The target is the ATP synthase epsilon chain from a Clostridiaceae bacterium: MKSMPPGMTWTDDMKRMVLTLLTPTRTLYYEDGDLVTLTTKDGSEGFMANHIPTLVEVVPGPLRYRIPGSEGGEEDWRIFFVSVGYAEIQGDHVTVVVNAAELPQEIDYERAREALLRAQKRLAKEDISELEQKHARHGIRRAEARLAFYRRYVESKDL

The starting design is a nanobody of 121 residues: QVQLVETGGGLVQPGGSLRLSCTASGFTEDFFLSNWVRQAPGKGLEWLSGIFKDSDFTYYADSVKGRFTISRDNAKNTLYLQMNSLQPDDTAVYFCARYRAIRRGGAKLYWGQGTQVTVSS

Structure prediction before any mutation:
């Protein structure tokens, strides 16, 4: 546990990380946080200000944006389900470009479950082409990620 | 008033090449992310490629990776798409779609009118 020297306040704070979240139908902008986590092929990755310029591929899963708490207060999070896309990290800005971004309360669990069942049925068809098989597998992964997101952030309300 | 104008479409034989251009008119606004999008007959929109202004990072849909190259010329306020090894399935109307930063840290998406690309023997 680190203690603050007498007479000093915590002024060497985390630099803000601006989040811009873009889809074909939605543009969202936030500047009150300091950490963005994304789901990539390698798992969950976090990004803070002053990160070296990088481009990452985003896979379906959570995007989380931490809003630091005031002195003595708890942090808060902005949480979205995002589909496949890319994120540019540069300086103090993360720009996320994905096909869809949904708030926890926007997830329709039953529709997502039905989409999963349809994709699974398509994959189970005899004589399915390799291309159609690949598309069905991507649909399954996206639906499974959306359902897992719902269970975690809507039902259990985890952070 | 912001207008985006695509040019460079046309008829080309399979295996041929075309270079599309998208020029912003009516202002010198700062587009921070620029994209090419296409719509084949009877199909939905397919987002093909994008380029970030400051980093110059680019990305491509799997359907065009290796064949298409996005680039830009800031002095001319122009976005380009070099299309090589064109095939009949590339037949579509091609649009540029560009994001501009707006006051108070938001973004707005602008669309061009589109240019027709037809690939046939």

Residues are numbered sequentially along each chain, not by an antibody scheme. Every structure and binding outcome described here is computed rather than measured.

The nanobody sits mainly on the target's strands. In CDR1, Phe32 packs against target Leu22, and Leu33 against target Val97. In CDR2, Phe52 and Phe57 cover target Pro53 to Leu55, Glu88 and Thr95, Ser55 hydrogen-bonds to target Glu88, and Tyr59 rests on target Tyr86. CDR3 residues Tyr99 and Ala107 meet the target around Leu22, Thr23 and Thr27, while framework Trp47 lies against target Pro24.

## Trial 1

With S55Y in place, the target is predicted to be engaged far worse than by the starting design. Binder Ser55 hydrogen-bonds to target Glu88, whereas the tyrosine variant has no reliable placement. Tyrosine keeps a hydroxyl, but probably carries it too far out to preserve that bond.

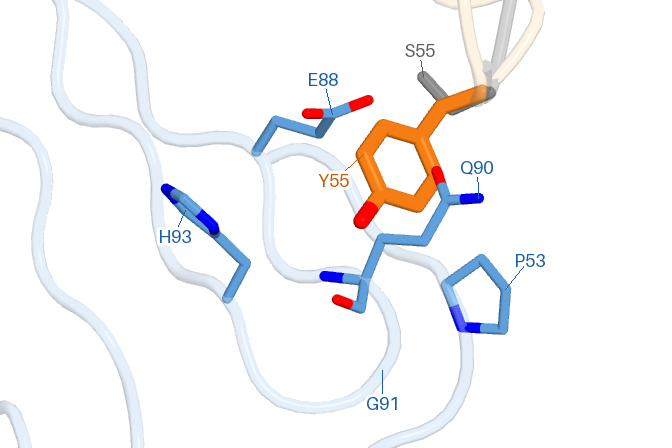
S55Y overlaid on the earlier pose near target Glu88 and Gln90, with the old side chain gray, the new one orange and target residues blue. Here and below, any dashes link polar atoms that lie close in one sampled model; the discussion ignores those that don't recur across predictions.

## Trial 2

Per the model, A101R/L109D greatly boosts affinity, and both mutations are carried forward. Binder Ala101 has no steady contact, but the longer arginine hydrogen-bonds to target Thr20 and Thr95. Binder position 109 stays peripheral, grazing target Pro24 as leucine and Thr27 as aspartate. Binder Trp47 gains packing against target Thr23 and a bond to the Val98 backbone, while binder Tyr99 loses its hold on target Thr23 and Thr27. The arginine's bonds are a plausible cause, though neither mutation is tested alone.

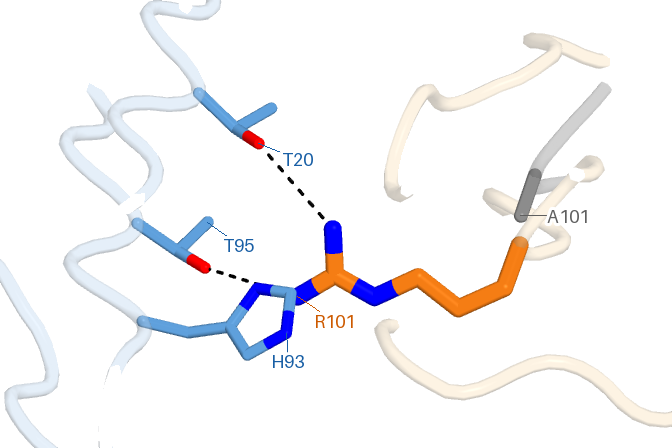
A101R beside target Thr20, His93 and Thr95.

## Trial 3

Modelling F52V/Y59I suggests much poorer binding than for the best design so far. Binder Phe52 packs against target Tyr86, Glu88 and Thr95, and binder Tyr59 against target Glu57, Gly85 and Tyr86. The variant cannot be placed with confidence, perhaps because shorter, branched side chains cannot cover what the rings do.

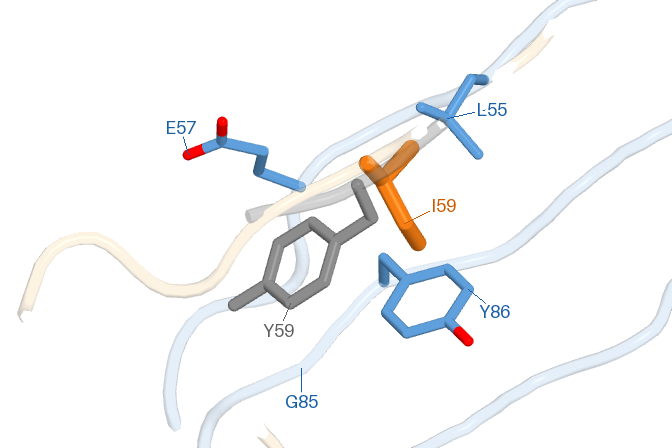
Y59I overlaid on the earlier pose near target Glu57, Gly85 and Tyr86.

## Trial 4

Assessed with N35F/S55T, the binder is predicted to fall far short of the best design so far. Binder residue 35 trades a hydrogen bond to target Tyr86 for packing against Val97, and binder Thr55 only brushes target Glu88, to which serine bonds. Binder Phe52 loses target Tyr86 and Thr95, and binder Phe57 exchanges target Pro53 for Tyr86. Either mutation could drive this rearrangement.

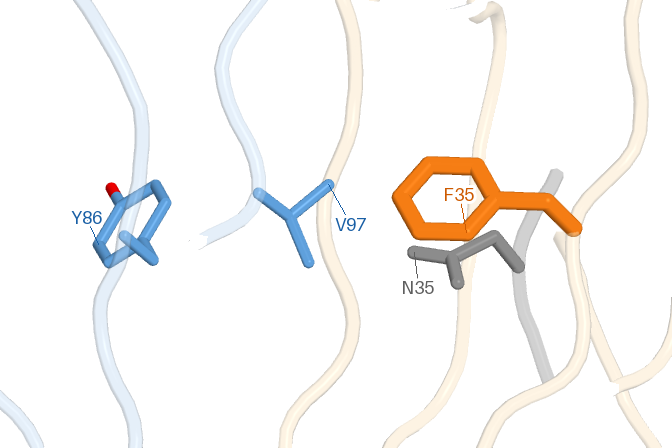
N35F beside target Tyr86 and Val97.

## Trial 5

Should L33V/Y59M be made, recognition of the target is expected to deteriorate sharply. Binder Leu33 lightly touches target Leu22, Tyr86, Thr95 and Val97, and the variant has no dependable pose. A shorter reach at binder position 33 may contribute, as may replacing the flat ring of binder Tyr59 with a flexible chain.

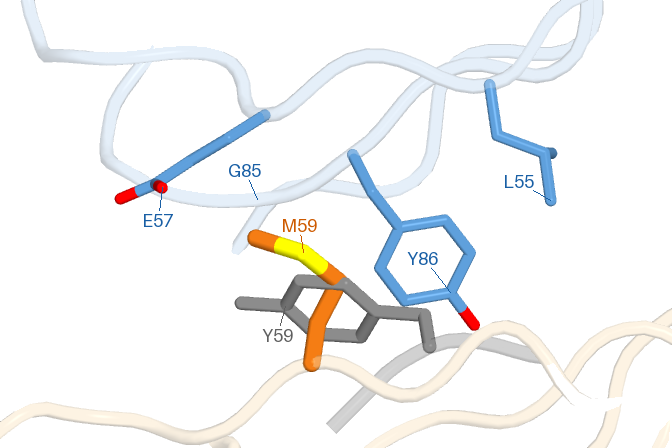
Y59M beside target Leu55, Glu57, Gly85 and Tyr86.

## Trial 6

With G50R/S55F in place, modelled engagement is far weaker than for the best design so far. Binder Gly50 just reaches target Tyr86, where an arginine may lack room, and phenylalanine cannot make the bond from binder Ser55 to target Glu88. No trustworthy pose emerges to separate these explanations.

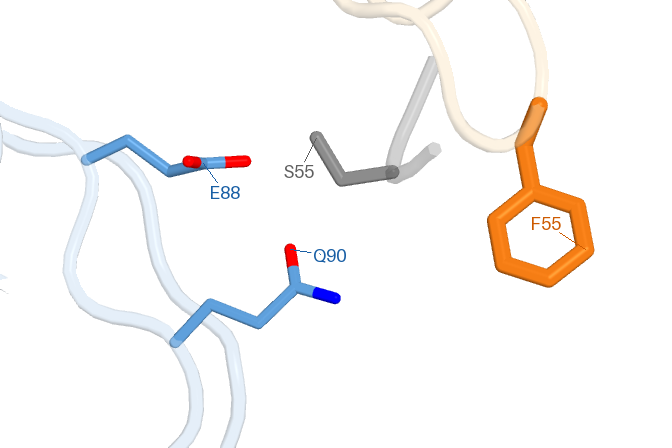
S55F overlaid on the earlier pose near target Glu88 and Gln90.

## Trial 7

According to the model, F52M lowers affinity greatly. The ring of binder Phe52 lies against target Tyr86, Glu88 and Thr95, and with methionine the binder's position becomes uncertain. Since both residues are hydrophobic, this single mutation suggests that the ring's shape or rigidity matters.

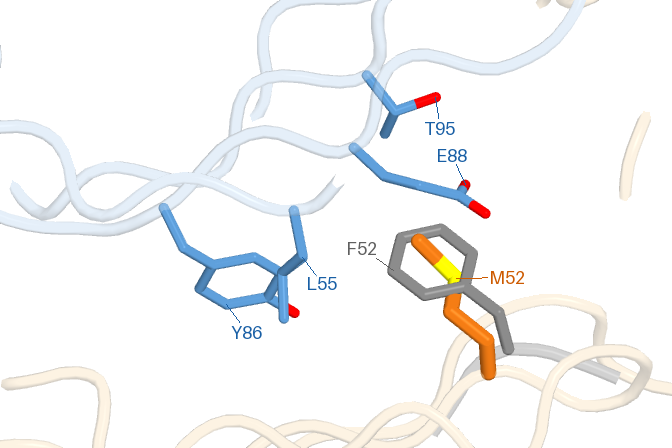
F52M beside target Leu55, Tyr86, Glu88 and Thr95.

## Trial 8

Evaluating Y59L/G106L points to much poorer predicted binding. Leucine removes the binder ring that rests on target Gly85 and Tyr86, and adds bulk where binder Gly106 skims target Tyr29. The variant has no well-defined placement, and either change could be responsible.

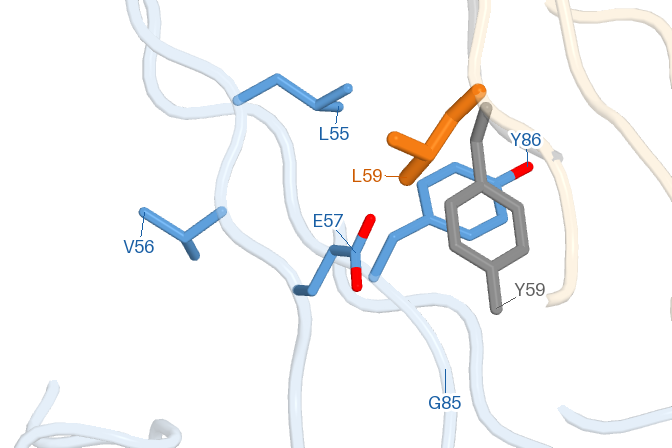
Y59L overlaid on the earlier pose near target Glu57, Gly85 and Tyr86.

## Trial 9

Carrying F32L, the binder underperforms the best design so far by a wide computed margin. Binder Phe32 only grazes target Thr95 in that design, yet the leucine variant cannot be reliably positioned. The contacts do not explain so large a loss.

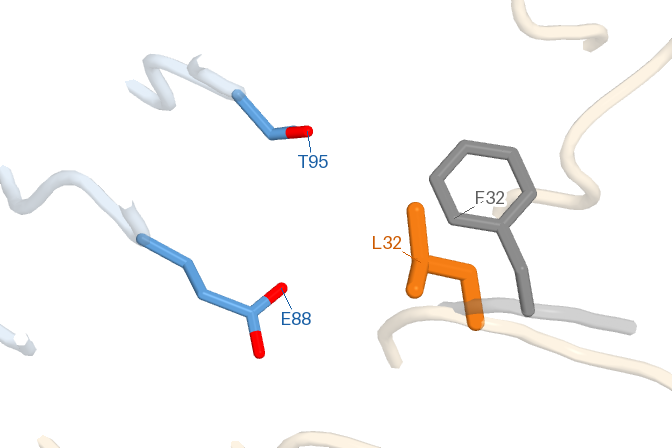
F32L beside target Glu88 and Thr95.

## Trial 10

If N35D is made, recognition is predicted to worsen greatly. Binder Asn35 hydrogen-bonds to target Tyr86, while the aspartate variant yields no convincing complex. The two side chains are similar in size, so a negative charge in a sheltered spot, or the loss of the amide donor, may be the cost.

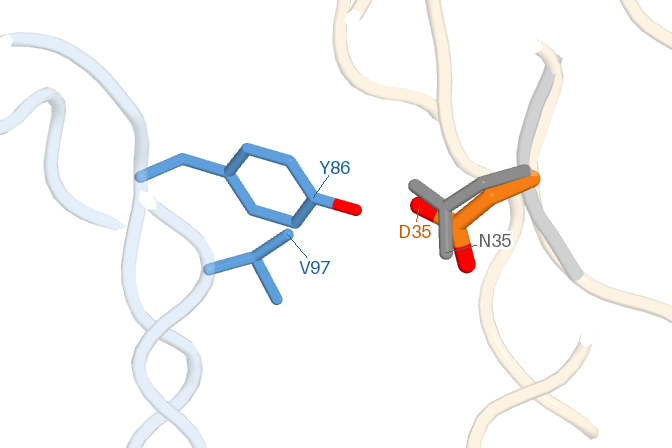
N35D overlaid on the earlier pose near target Tyr86 and Val97.

## Trial 11

With R104L/G105S in place, the target is predicted to be engaged about as well as by the best design so far, and the pair is not kept. The backbone bond from binder residue 104 to target Tyr29 disappears. Binder Ser105, however, bonds to and packs against that tyrosine, which glycine only brushes, so loss and gain may cancel.

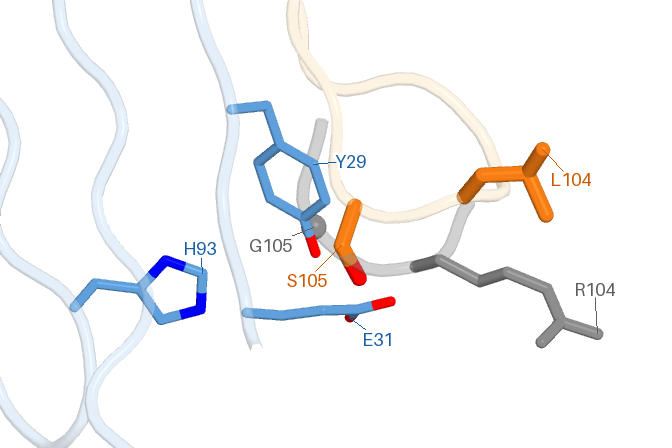
R104L/G105S beside target Tyr29, Glu31 and His93.

## Trial 12

The model indicates that Y59R/G106A sharply reduces affinity. Binder Tyr59 lies against target Glu57, Gly85 and Tyr86, and binder Gly106 is close to target Tyr29, but the variant's placement is unresolved. Arginine could in principle pair with target Glu57, yet any such attraction appears insufficient to offset the two substitutions.

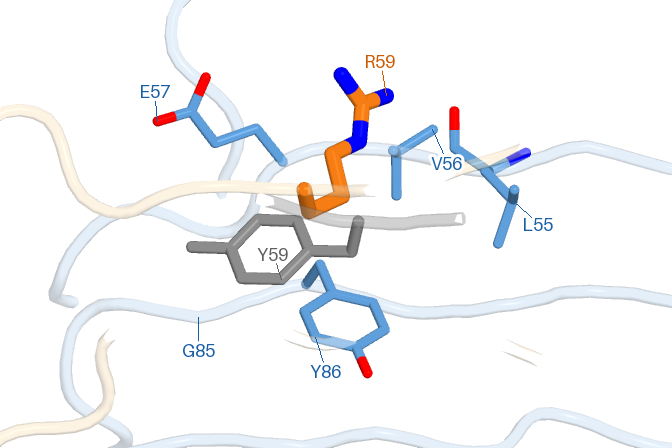
Y59R beside target Glu57, Gly85 and Tyr86.

## Trial 13

Calculations on F52Y/Y59F suggest far poorer binding. Both binder rings flanking target Tyr86 stay aromatic, one gaining a hydroxyl and the other losing it, yet no secure pose results. Aromatic character alone therefore seems insufficient at one or both positions.

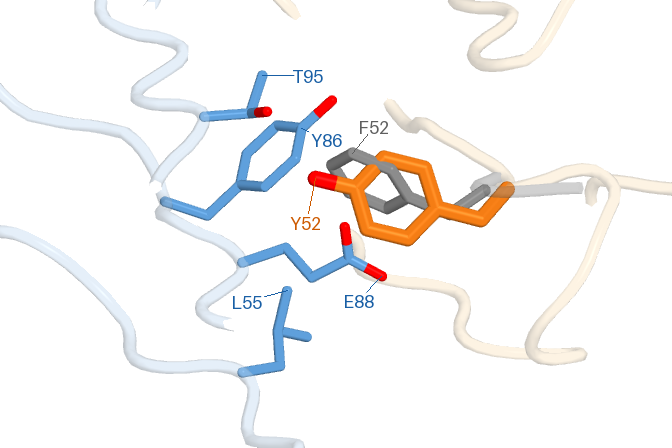
F52Y overlaid on the earlier pose near target Tyr86, Glu88 and Thr95.

## Trial 14

Assessed with L33F, the binder is predicted to trail the best design so far by a long way. Binder Leu33 makes glancing contact with target Leu22, Tyr86, Thr95 and Val97. Phenylalanine leaves the complex ill-defined, possibly because it overfills the space among them.

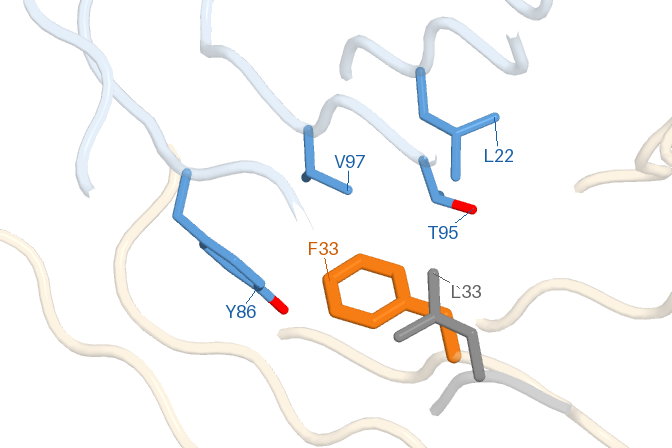
L33F beside target Leu22, Tyr86, Thr95 and Val97.

## Trial 15

Should G50F/S55Y be introduced, computed recognition deteriorates severely. Rings replace two small binder residues, Gly50 next to target Tyr86 and Ser55 bonded to target Glu88, and no credible pose remains. S55Y is already damaging alone in the starting design, so this says little about binder position 50.

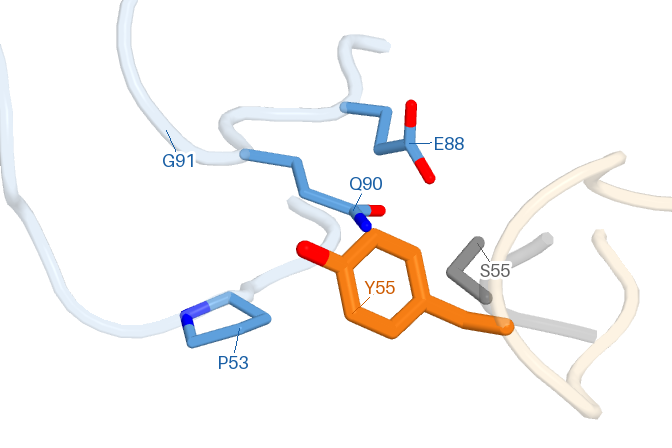
S55Y overlaid on the earlier pose near target Pro53, Glu88 and Gln90.

## Trial 16

With Y59K in place, predicted engagement is far worse than for the best design so far. The packing of binder Tyr59 against target Glu57, Gly85 and Tyr86 gives way to an uncertain placement. This isolated change suggests that a flexible cation cannot replace the tyrosine, even beside an acidic target residue.

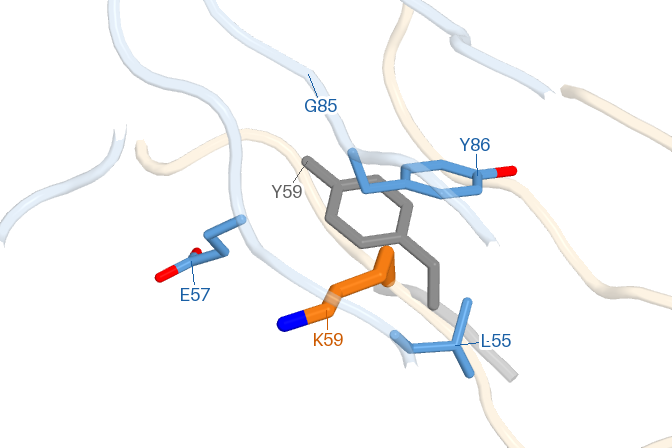
Y59K beside target Leu55, Glu57, Gly85 and Tyr86.

## Trial 17

Per the model, D56G raises affinity greatly, and it is carried forward. Binder residue 56 has no steady target contact before or after, so the effect appears indirect. Binder Ser55 gains a backbone hydrogen bond to target Gln90, and binder Trp47 and Tyr59 gain packing against target Leu22 and Val97, respectively. Binder Asn35 and Phe52 release target Tyr86, and binder Phe57 leaves target Glu88. Glycine may let the CDR2 turn settle differently, and removing a negative charge may also help.

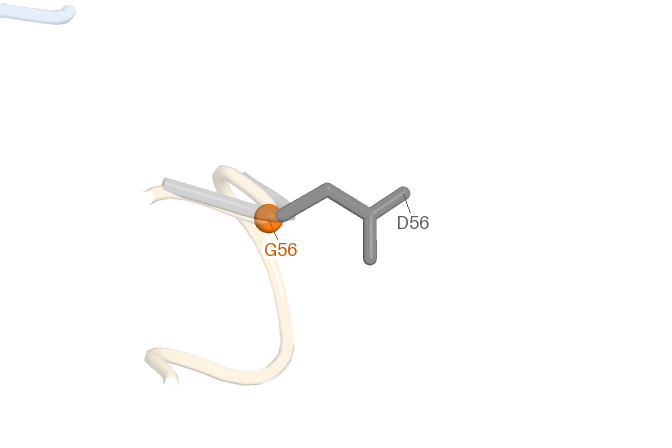
D56G, with no target residue close enough to be drawn.

## Trial 18

Modelling Y59D suggests much weaker binding than for the best design so far. Binder Tyr59 now packs against target Tyr86 and Val97, and the aspartate variant cannot be placed dependably. A short, charged side chain is probably a poor partner for this largely nonpolar patch.

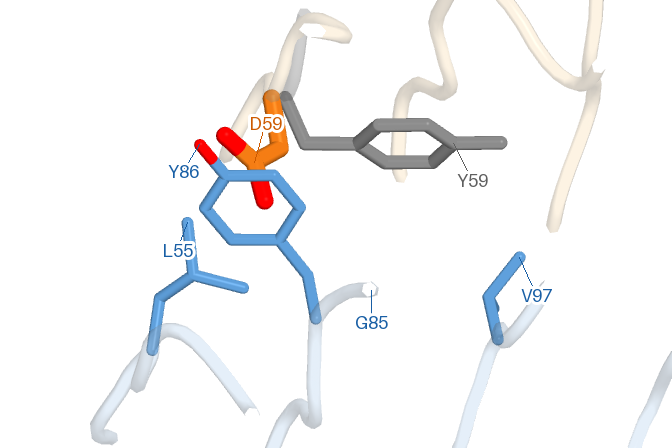
Y59D overlaid on the earlier pose near target Tyr86 and Val97.

## Final design

The best design overall carries D56G/A101R/L109D and is predicted to bind far better than the start: QVQLVETGGGLVQPGGSLRLSCTASGFTEDFFLSNWVRQAPGKGLEWLSGIFKDSGFTYYADSVKGRFTISRDNAKNTLYLQMNSLQPDDTAVYFCARYRRIRRGGAKDYWGQGTQVTVSS

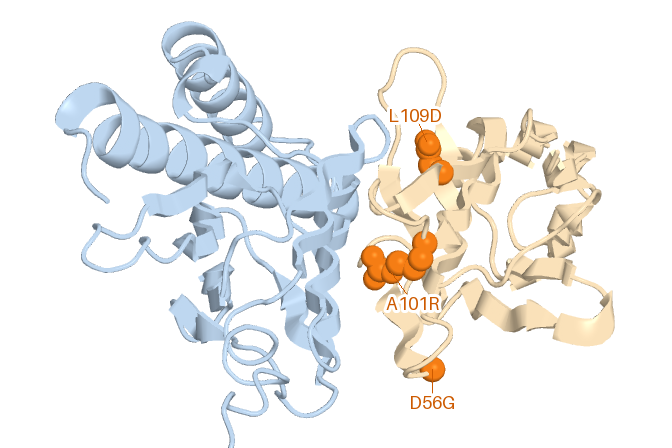
The final complex, with the target pale blue, the binder pale orange and the side chains that differ from the start as orange spheres.

The final interface is confidently predicted and draws on the framework as well as the loops. Binder Val37, Leu45, Trp47 and Trp111 gather around target Pro24, with Trp47 also spanning target Leu22, Thr23 and Val97 to Asn99. Binder Lys65 and the Tyr60 backbone hydrogen-bond to target Tyr86, although binder Asp62 sits near the like-charged target Glu57.

The predictions favor a binder that pairs this hydrophobic framework patch with an aromatic CDR2: Phe52 against target Glu88 and Thr95, Phe57 over target Pro53 to Leu55, and Tyr59 on target Tyr86 and Val97. They also favor a small hydroxyl side chain at binder position 55 for target Glu88, with glycine next to it at 56. Arginine at binder position 101, tested only together with Asp109, supplies a long hydrogen-bond donor that reaches target Thr20 and His93.

The predictions disfavor every tested variant that replaces binder Phe52, Ser55 or Tyr59, including those with a ring at 55 or a charge at 59. They also argue for keeping binder Phe32, Leu33 and Asn35, where even modest substitutions are costly despite limited direct contact with the target.